# An antibody Fv against a WYL domain-containing protein

## The starting design

The starting design is an antibody Fv modelled against a WYL domain-containing protein from Hymenobacteraceae. Every structure and outcome here is computed, not measured.

Target: MEKDLPLLDAVQEAVAHRKSVRVQYVTDIHEYLTVTAFIKDLHEEETGLVLELATGEQLRFDQLVRVGNVNSSNYDARDFTCDC

Starting design: VH: QVQLVESGGGVVRPGRSLRLSCAASGFTFVYYIMNWVRQAPGKGLEWVAYILTRSGSKYYRDSVKGRFTISRDDSKNTLYLQMNSLRTEDTAVYYCARDTLTFYSASSNKDDSGVWGLGTTVTVSS VL: DIVMTQSPLSLSVTPGEPASISCRSSQSLENEDGISFLDWYLQKPGHSPQLLIYLNSKRASGVPDRFSGSGSGTEYTLKISRVEAEDVGVYYCMQGLDYAQTFGQGTKLEIK

In silico complex, binder last:
């Protein structure tokens, strides 16, 4: 979502500094997954902003739950205890 | 259509200031890391500065640190370069460019890749 | 700063023949995941630069498949399998590993 500027900042900082970062996201079947990888690009498609990870995955920005220590404003982190 | 249009160049004497602007359209400006790149007459390309989002970091080549300030106004889709204490070696065409790591790479949208403006000319001479 | 050295600085090619441009960096352009931060640009006469290749081997949108990039570490190559008249211009490599991004000197490609 274009309104989640703190999360966007976290993604852009990781890309700009070439850092691997912990990414939590939700799949289309409502699975919550965690990966640590470099985010090698961030680009705009017709449906919104998309991330490409060094591992080859493409994620929609609206799938993100957490990047590094920054939570998405759209997800309730209390449902997941692993991000202390 | 994705567009970047630079303005604000001109002819000035050493020690003076100029402010360059880059108007962006056709894409969601706030999503993109933005750069200034320059090219002196008859010379190669030289990166000048880049800026992350409104709250992100600003980075400069050593020769312009302390003299140039990059900024952005996401509500106006505009990138800026404030150039103070200009020197003759700053003479160049200045390009506004989206960062290469935030451009669209999918095969279905070929027009958005690697967008650069047409440039604005800055001439610093006595 | 990471120094980028291109060779040759000038290249004259018969249409339809291959061309190859080398770029050497003063230090590895690979990050911890093995991704090489090396881009190639073409500046056609009278135009602003356009991106050809990013992350060493990925073609930008609209770039013909006769352009390819390869290499690793400190050595990178742009290849054009069959040069066409529209390929005339100055080619630049650029490293994006360091925040202080740097370009090679440029390689001027001309048609014989």
């Amino acid at each position: 979502m274009e309104k989640d500027l703190p999360l966007l900042d976290a993604v852009q900082e990781a890309v700009a500094h070439r850092k691997s970062v912990r990414v939590q996201y939700v799949t289309d079947i409502h699975e919550y997954l965690t990966v640590t990888a470099f985010i090698k690009d961030l680009h705009e498609e017709e449906t919104g902003l998309v991330l490409e990870l060094a591992t080859g995955e493409q994620l929609r920005f609206d799938q993100l739950v957490r990047v590094g220590n920054v939570n998405s404003s759209n997800y309730d982190a209390r449902d997941f205890t692993c991000d202390c | 259509q994705v567009q970047l249009v630079e303005s604000g160049g001109g002819v000035v004497r050493p020690g003076r200031s100029l402010r360059l602007s880059c108007a962006a359209s056709g894409f969601t400006f706030v999503y993109y890391i933005m750069n200034w790149v320059r090219q002196a007459p008859g010379k190669g390309l030289e990166w000048v500065a880049y800026i992350l989002t409104r709250s992100g970091s600003k980075y400069y080549r050593d020769s312009v640190k302390g003299r140039f300030t990059i900024s952005r106004d996401d509500s106006k889709n505009t990138l800026y370069l404030q150039m103070n204490s200009l020197r003759t070696e700053d003479t160049a065409v200045y390009y506004c460019a989206r960062d290469t790591l935030t451009f669209y790479s999918a095969s279905s949208n070929k027009d958005d890749s690697g967008v650069w403006g047409l440039g604005t000319t800055v001439t610093v001479s006595s | 700063d990471i120094v980028m050295t291109q060779s040759p600085l000038s290249l004259s090619v018969t249409p339809g023949e291959p061309a190859s441009i080398s770029c050497r960096s003063s230090q590895s352009l690979e990050n911890e995941d093995g991704i090489s931060f090396l881009d190639w640009y073409l500046q056609k006469p009278g135009h602003s630069p356009q991106l050809l290749i990013y992350l060493n081997s990925k073609r930008a949108s609209g770039v013909p498949d006769r352009f390819s990039g390869s290499g690793s570490g400190t050595e990178y190559t742009l290849k054009i399998s069959r040069v066409e008249a529209e390929d005339v211009g100055v080619y630049y490599c650029m490293q994006g590993l360091d925040y202080a991004q740097t370009f090679g000197q440029g390689t001027k490609l001309e048609i014989k």

Numbering runs sequentially along each chain, without an antibody scheme. Binder residues are marked VH or VL; unmarked residues belong to the target.

CDR-H1 and CDR-H2 lie along the target helix bearing Leu8, Asp9, Gln12 and Glu13, while CDR-H3 reaches His43 and Glu44 on a strand. The VL loops gather around target Arg18, Ser20 and Phe38. Each trial modifies the best design so far, the incumbent.

## Trial 1: VH Leu101→Thr and VL Asn56→Ala

VH Leu101, in CDR-H3, rests against target Arg18; VL Asn56, in CDR-L2, has no consistent contact. The pair is predicted to bind better and is kept. VH Thr101 hydrogen-bonds to Arg18, while VL Ala56 stays unengaged. A polar partner plausibly suits arginine, though neither swap is tested alone.

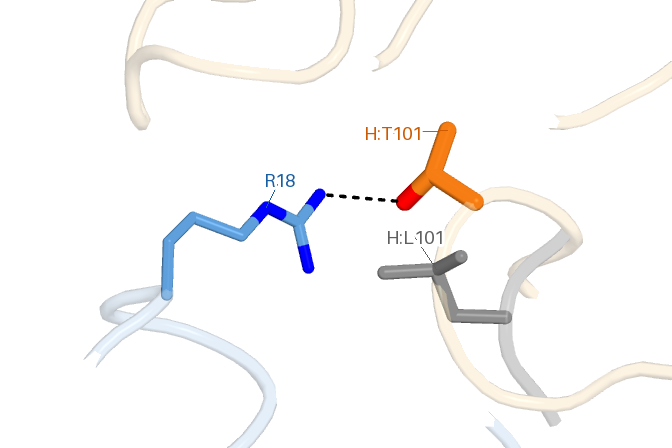
VH Leu101→Thr beside Arg18, with the old side chain gray, the new one orange and the target blue. Each close-up shows one of several predicted models, with close polar atoms joined by dashes; a bond that most other predictions lack is treated as absent in the text.

## Trial 2: VH Tyr31→Asn and VH Ala106→Gly

VH Tyr31, in CDR-H1, lies against target Glu44 and Leu49, its backbone hydrogen-bonding to Gln12. VH Ala106, in CDR-H3, grazes His43 and Glu44. This variant is predicted to bind far worse and is dropped. It cannot be placed reliably; lost aromatic packing or a more flexible loop could be responsible.

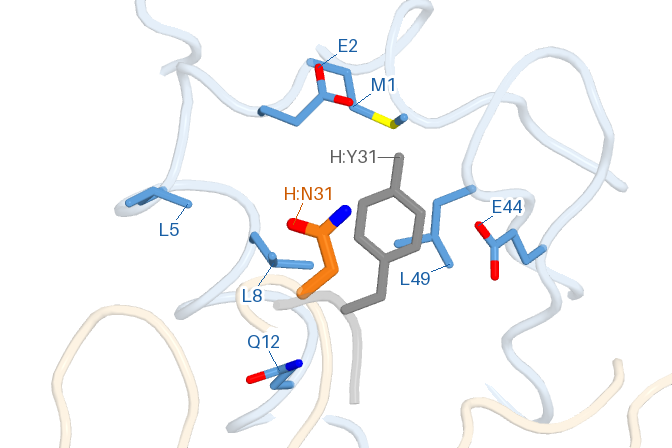
VH Tyr31→Asn overlaid on the earlier pose, near target Leu8, Gln12, Glu44 and Leu49.

## Trial 3: VH Thr53→Leu

VH Thr53, in CDR-H2, touches target Leu8 and hydrogen-bonds to Asp9 and, through its backbone, Gln12. With leucine, the Fv is predicted to bind worse, so threonine stays. No dependable pose emerges. Leucine is larger and lacks a hydroxyl, probably a poor match for this spot on the helix.

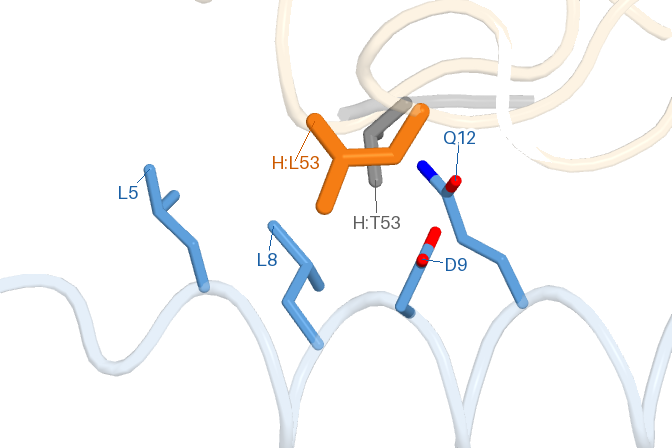
VH Thr53→Leu with target Leu5, Leu8, Asp9 and Gln12.

## Trial 4: VL Ile35→Tyr

VL Ile35, in CDR-L1, sits against target Phe38 and Lys40. The tyrosine variant is predicted to bind better and becomes the incumbent. Its partners are unchanged, but a broad ring may cover the phenylalanine and lysine's hydrocarbon stem more fully.

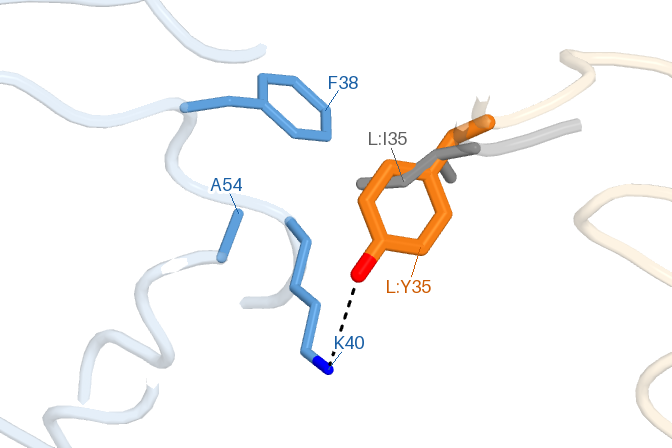
VL Ile35→Tyr with target Phe38, Lys40 and Ala54.

## Trial 5: VH Thr53→Trp

In this incumbent, VH Thr53 meets target Leu8 and makes a backbone hydrogen bond to Gln12. Predicted to bind far worse, the tryptophan variant is discarded. Its placement is uncertain, but the bulky indole probably cannot fit so near the helix.

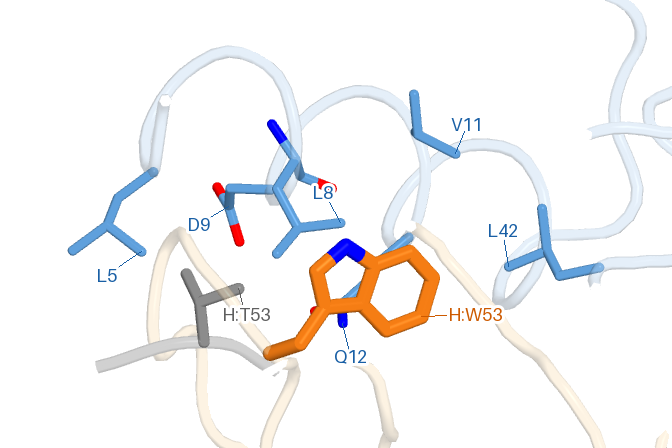
VH Thr53→Trp overlaid on the earlier pose, near target Leu8, Asp9, Val11 and Gln12.

## Trial 6: VH Tyr32→Phe

VH Tyr32, in CDR-H1, hydrogen-bonds to target Glu44. The variant is predicted to bind worse, and the incumbent stands. Phenylalanine only brushes Gln12 and Glu44. Since the swap removes just the hydroxyl, that group's bond to the carboxylate likely matters.

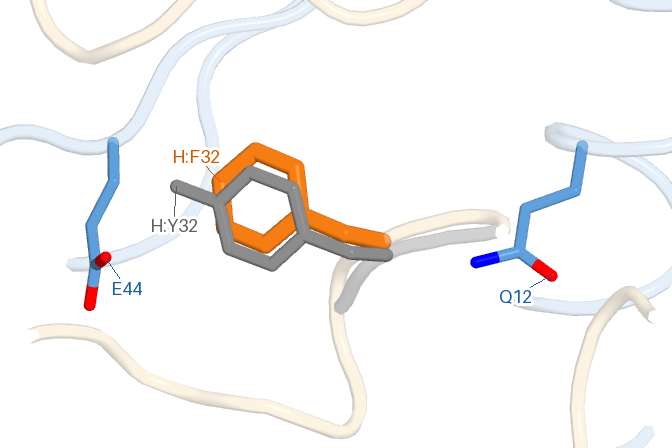
VH Tyr32→Phe with target Gln12 and Glu44.

## Trial 7: VL Phe37→Gln

VL Phe37, in CDR-L1, leans on target Arg18 and Phe38. The glutamine version is predicted to bind worse and is set aside. It still touches Arg18 and adds a hydrogen bond there, but loses Phe38. The polar contact apparently cannot replace a ring spanning both residues.

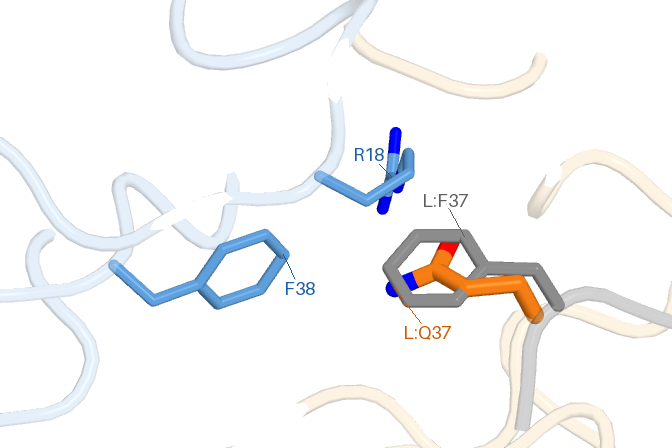
VL Phe37→Gln with target Arg18 and Phe38.

## Trial 8: VH Thr28→Ile, VH Tyr59→Phe and VL Asn31→Tyr

All three original residues make hydrogen bonds: VH Thr28 (CDR-H1) to target Glu44, VH Tyr59 (CDR-H2) to Glu13, and VL Asn31 (CDR-L1) to the Arg18 backbone. VH Tyr59 also touches His17. The combination is predicted to bind far worse and is rejected. No trustworthy pose results. Removing two hydroxyls and replacing a small amide with a ring may break those bonds, but no single swap can be blamed.

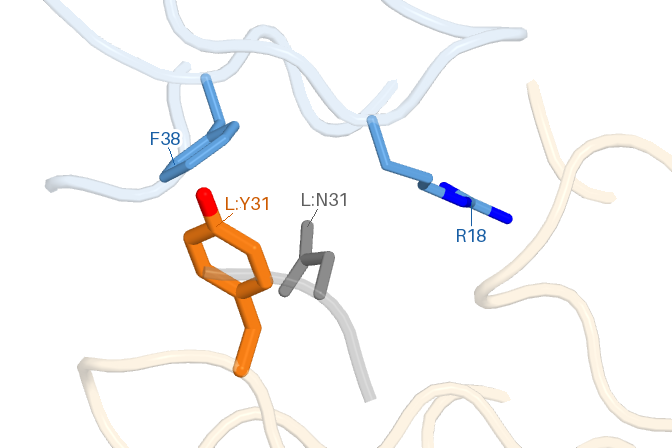
VL Asn31→Tyr with target Arg18 and Phe38.

## Trial 9: VH Ala106→Tyr

VH Ala106 makes only glancing contact with target His43. The variant is predicted to bind worse, so alanine remains. Tyrosine settles against His43, but VH Thr102 loses Val15 and VH Phe103 loses Leu49. The added bulk may unseat neighbouring parts of CDR-H3.

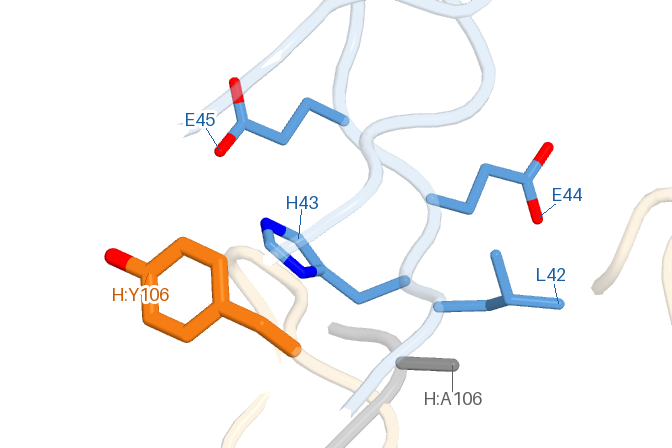
VH Ala106→Tyr with target Leu42, His43, Glu44 and Glu45.

## Trial 10: VH Leu52→Met, VL Gly96→Asp and VL Tyr99→Pro

VH Leu52, in CDR-H2, lies over target Gln12 and Glu13. In CDR-L3, the VL Gly96 backbone hydrogen-bonds to Arg18, while VL Tyr99 has no lasting contact. The resulting Fv is predicted to bind better, and all three swaps carry forward.

VH Met52 keeps the same partners, VL Asp96 adds a salt bridge to Arg18 while retaining the backbone bond, and VL Pro99 meets His17. Charge pairing is an attractive explanation, although the contributions cannot be separated.

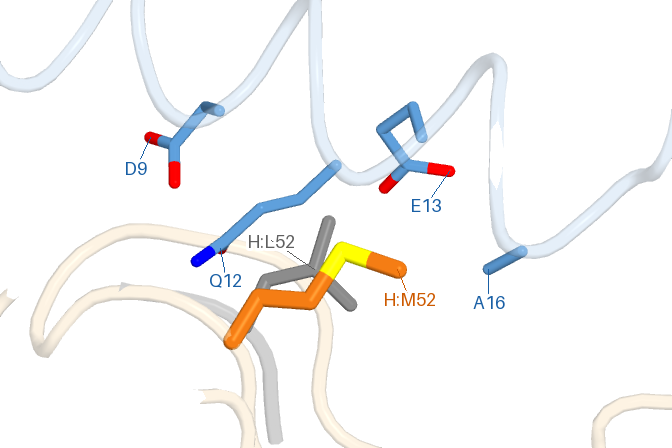
VH Leu52→Met with target Asp9, Gln12, Glu13 and Ala16.

## Trial 11: VH Thr53→Ser and VH Ser108→His

VH Thr53 now nestles against target Leu5, Leu8 and Asp9, hydrogen-bonding to Asp9 and Gln12. VH Ser108, in CDR-H3, has no regular partner. The pair is predicted to bind worse and is dropped. VH Ser53 still bonds to Asp9 and Gln12 but loses the packing, while VH His108 remains unengaged. The missing methyl group is the likelier cause.

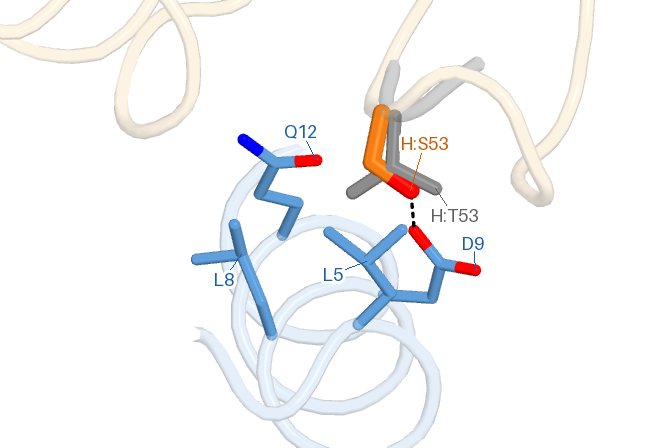
VH Thr53→Ser with target Leu5, Leu8, Asp9 and Gln12.

## Trial 12: VH Ser108→His

VH Ser108, which lacks a stable target contact, now changes alone. The variant is predicted to bind about as well as the incumbent, which stays. Histidine finds no steady partner either, pointing to VH Thr53→Ser as the source of the previous trial's decline.

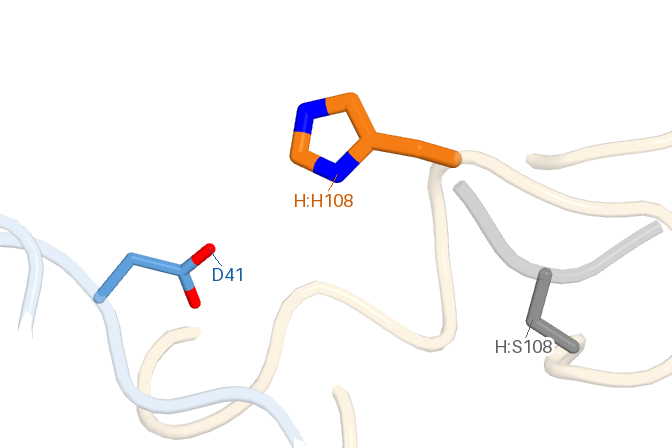
VH Ser108→His near target Asp41, with the old binder overlaid on the new pose.

## Trial 13: VH Tyr31→Asn

VH Tyr31 now contacts target Met1, Glu44, Gly48 and Leu49, keeping its backbone bond to Gln12. With this swap alone, the Fv is predicted to bind far worse, so tyrosine is retained. The variant has no convincing pose. A short amide probably cannot fill the ring's space, which could also account for trial 2.

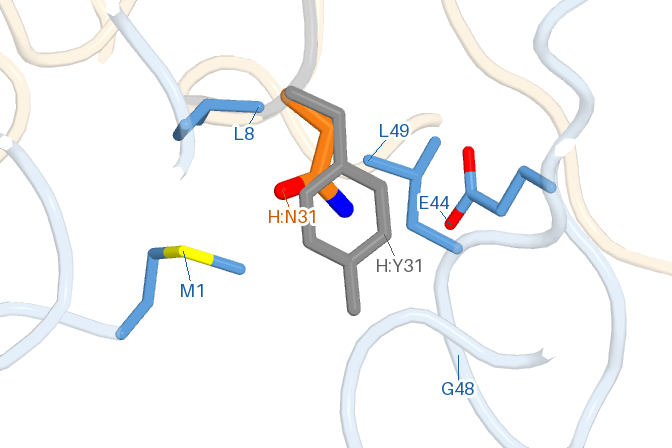
VH Tyr31→Asn overlaid on the earlier pose, near target Met1, Leu8, Glu44, Gly48 and Leu49.

## Trial 14: VH Lys110→Val

VH Lys110, in CDR-H3, makes no persistent target contact. Predicted binding is essentially unchanged, and the swap is not kept. Valine is similarly uninvolved. Some contacts elsewhere disappear, including the VH Tyr59 bond to Glu13, without evident cost.

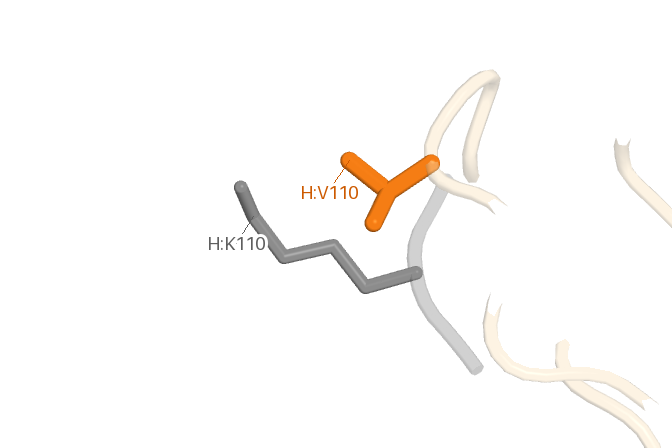
VH Lys110→Val, with no target residue close enough to draw.

## Trial 15: VH Thr53→Val

VH Thr53 combines packing against target Leu5, Leu8 and Asp9 with hydrogen bonds to Asp9 and Gln12. The valine variant is predicted to bind far worse and is rejected. Valine still touches Leu8 and Asp9 and keeps the backbone bond to Gln12, but loses Leu5 and the hydrogen bonds to Asp9. Because its shape resembles threonine's, the absent hydroxyl is the probable reason.

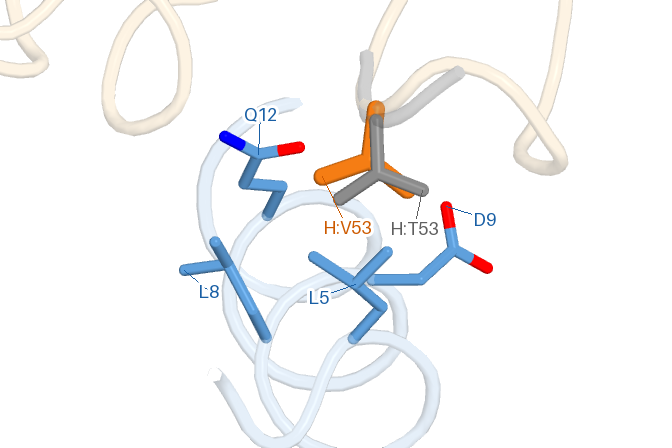
VH Thr53→Val with target Leu5, Leu8, Asp9 and Gln12.

## Trial 16: VL Phe37→Tyr

VL Phe37 spans target Arg18 and Phe38. With tyrosine, the Fv is predicted to bind worse, leaving the incumbent in place. The new ring keeps Arg18, but both it and VL Tyr35 lose Phe38. As with glutamine, a polar group here seems to disrupt that packing.

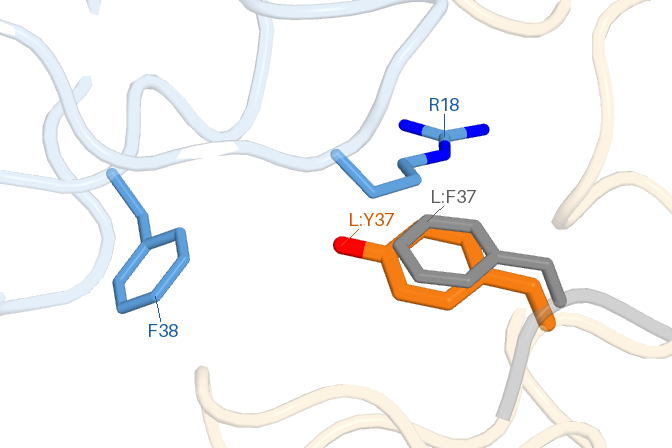
VL Phe37→Tyr with target Arg18 and Phe38.

## The final design

The overall best is the design from trial 10: VH: QVQLVESGGGVVRPGRSLRLSCAASGFTFVYYIMNWVRQAPGKGLEWVAYIMTRSGSKYYRDSVKGRFTISRDDSKNTLYLQMNSLRTEDTAVYYCARDTTTFYSASSNKDDSGVWGLGTTVTVSS VL: DIVMTQSPLSLSVTPGEPASISCRSSQSLENEDGYSFLDWYLQKPGHSPQLLIYLASKRASGVPDRFSGSGSGTEYTLKISRVEAEDVGVYYCMQDLDPAQTFGQGTKLEIK

It carries VH Leu52→Met, VH Leu101→Thr, VL Ile35→Tyr, VL Asn56→Ala, VL Gly96→Asp and VL Tyr99→Pro. It is predicted to bind far better than the start, with moderate confidence in the modelled interface.

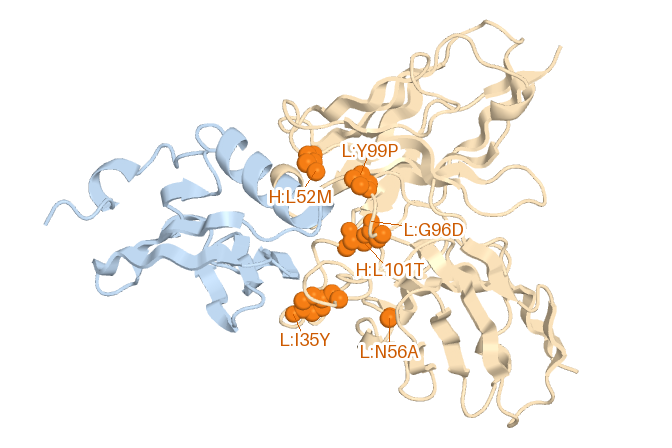
The final complex, with the target pale blue, the binder pale orange and side chains that differ from the start as orange spheres.

## What this target wants from a binder

Along the target helix, the predictions favor threonine at VH 53, apparently for a hydroxyl that meets Asp9 and a methyl that supports packing against Leu5 and Leu8. Serine, valine, leucine and tryptophan all fall short. Nearby, they favor tyrosine at VH 31 to cover Glu44 and Leu49, and at VH 32 to hydrogen-bond to Glu44.

Around target Phe38, they favor aromatic rings: tyrosine at VL 35 and phenylalanine at VL 37. Target Arg18 appears to suit polar and acidic partners, VH Thr101 and VL Asp96, though each arrives alongside other swaps.

The predictions argue against polar groups at VL 37, a bulky ring at VH 106, and jointly replacing the hydrogen-bonding residues at VH 28, VH 59 and VL 31. The swaps tried at VH 108 and VH 110, which lack steady contacts, make little difference.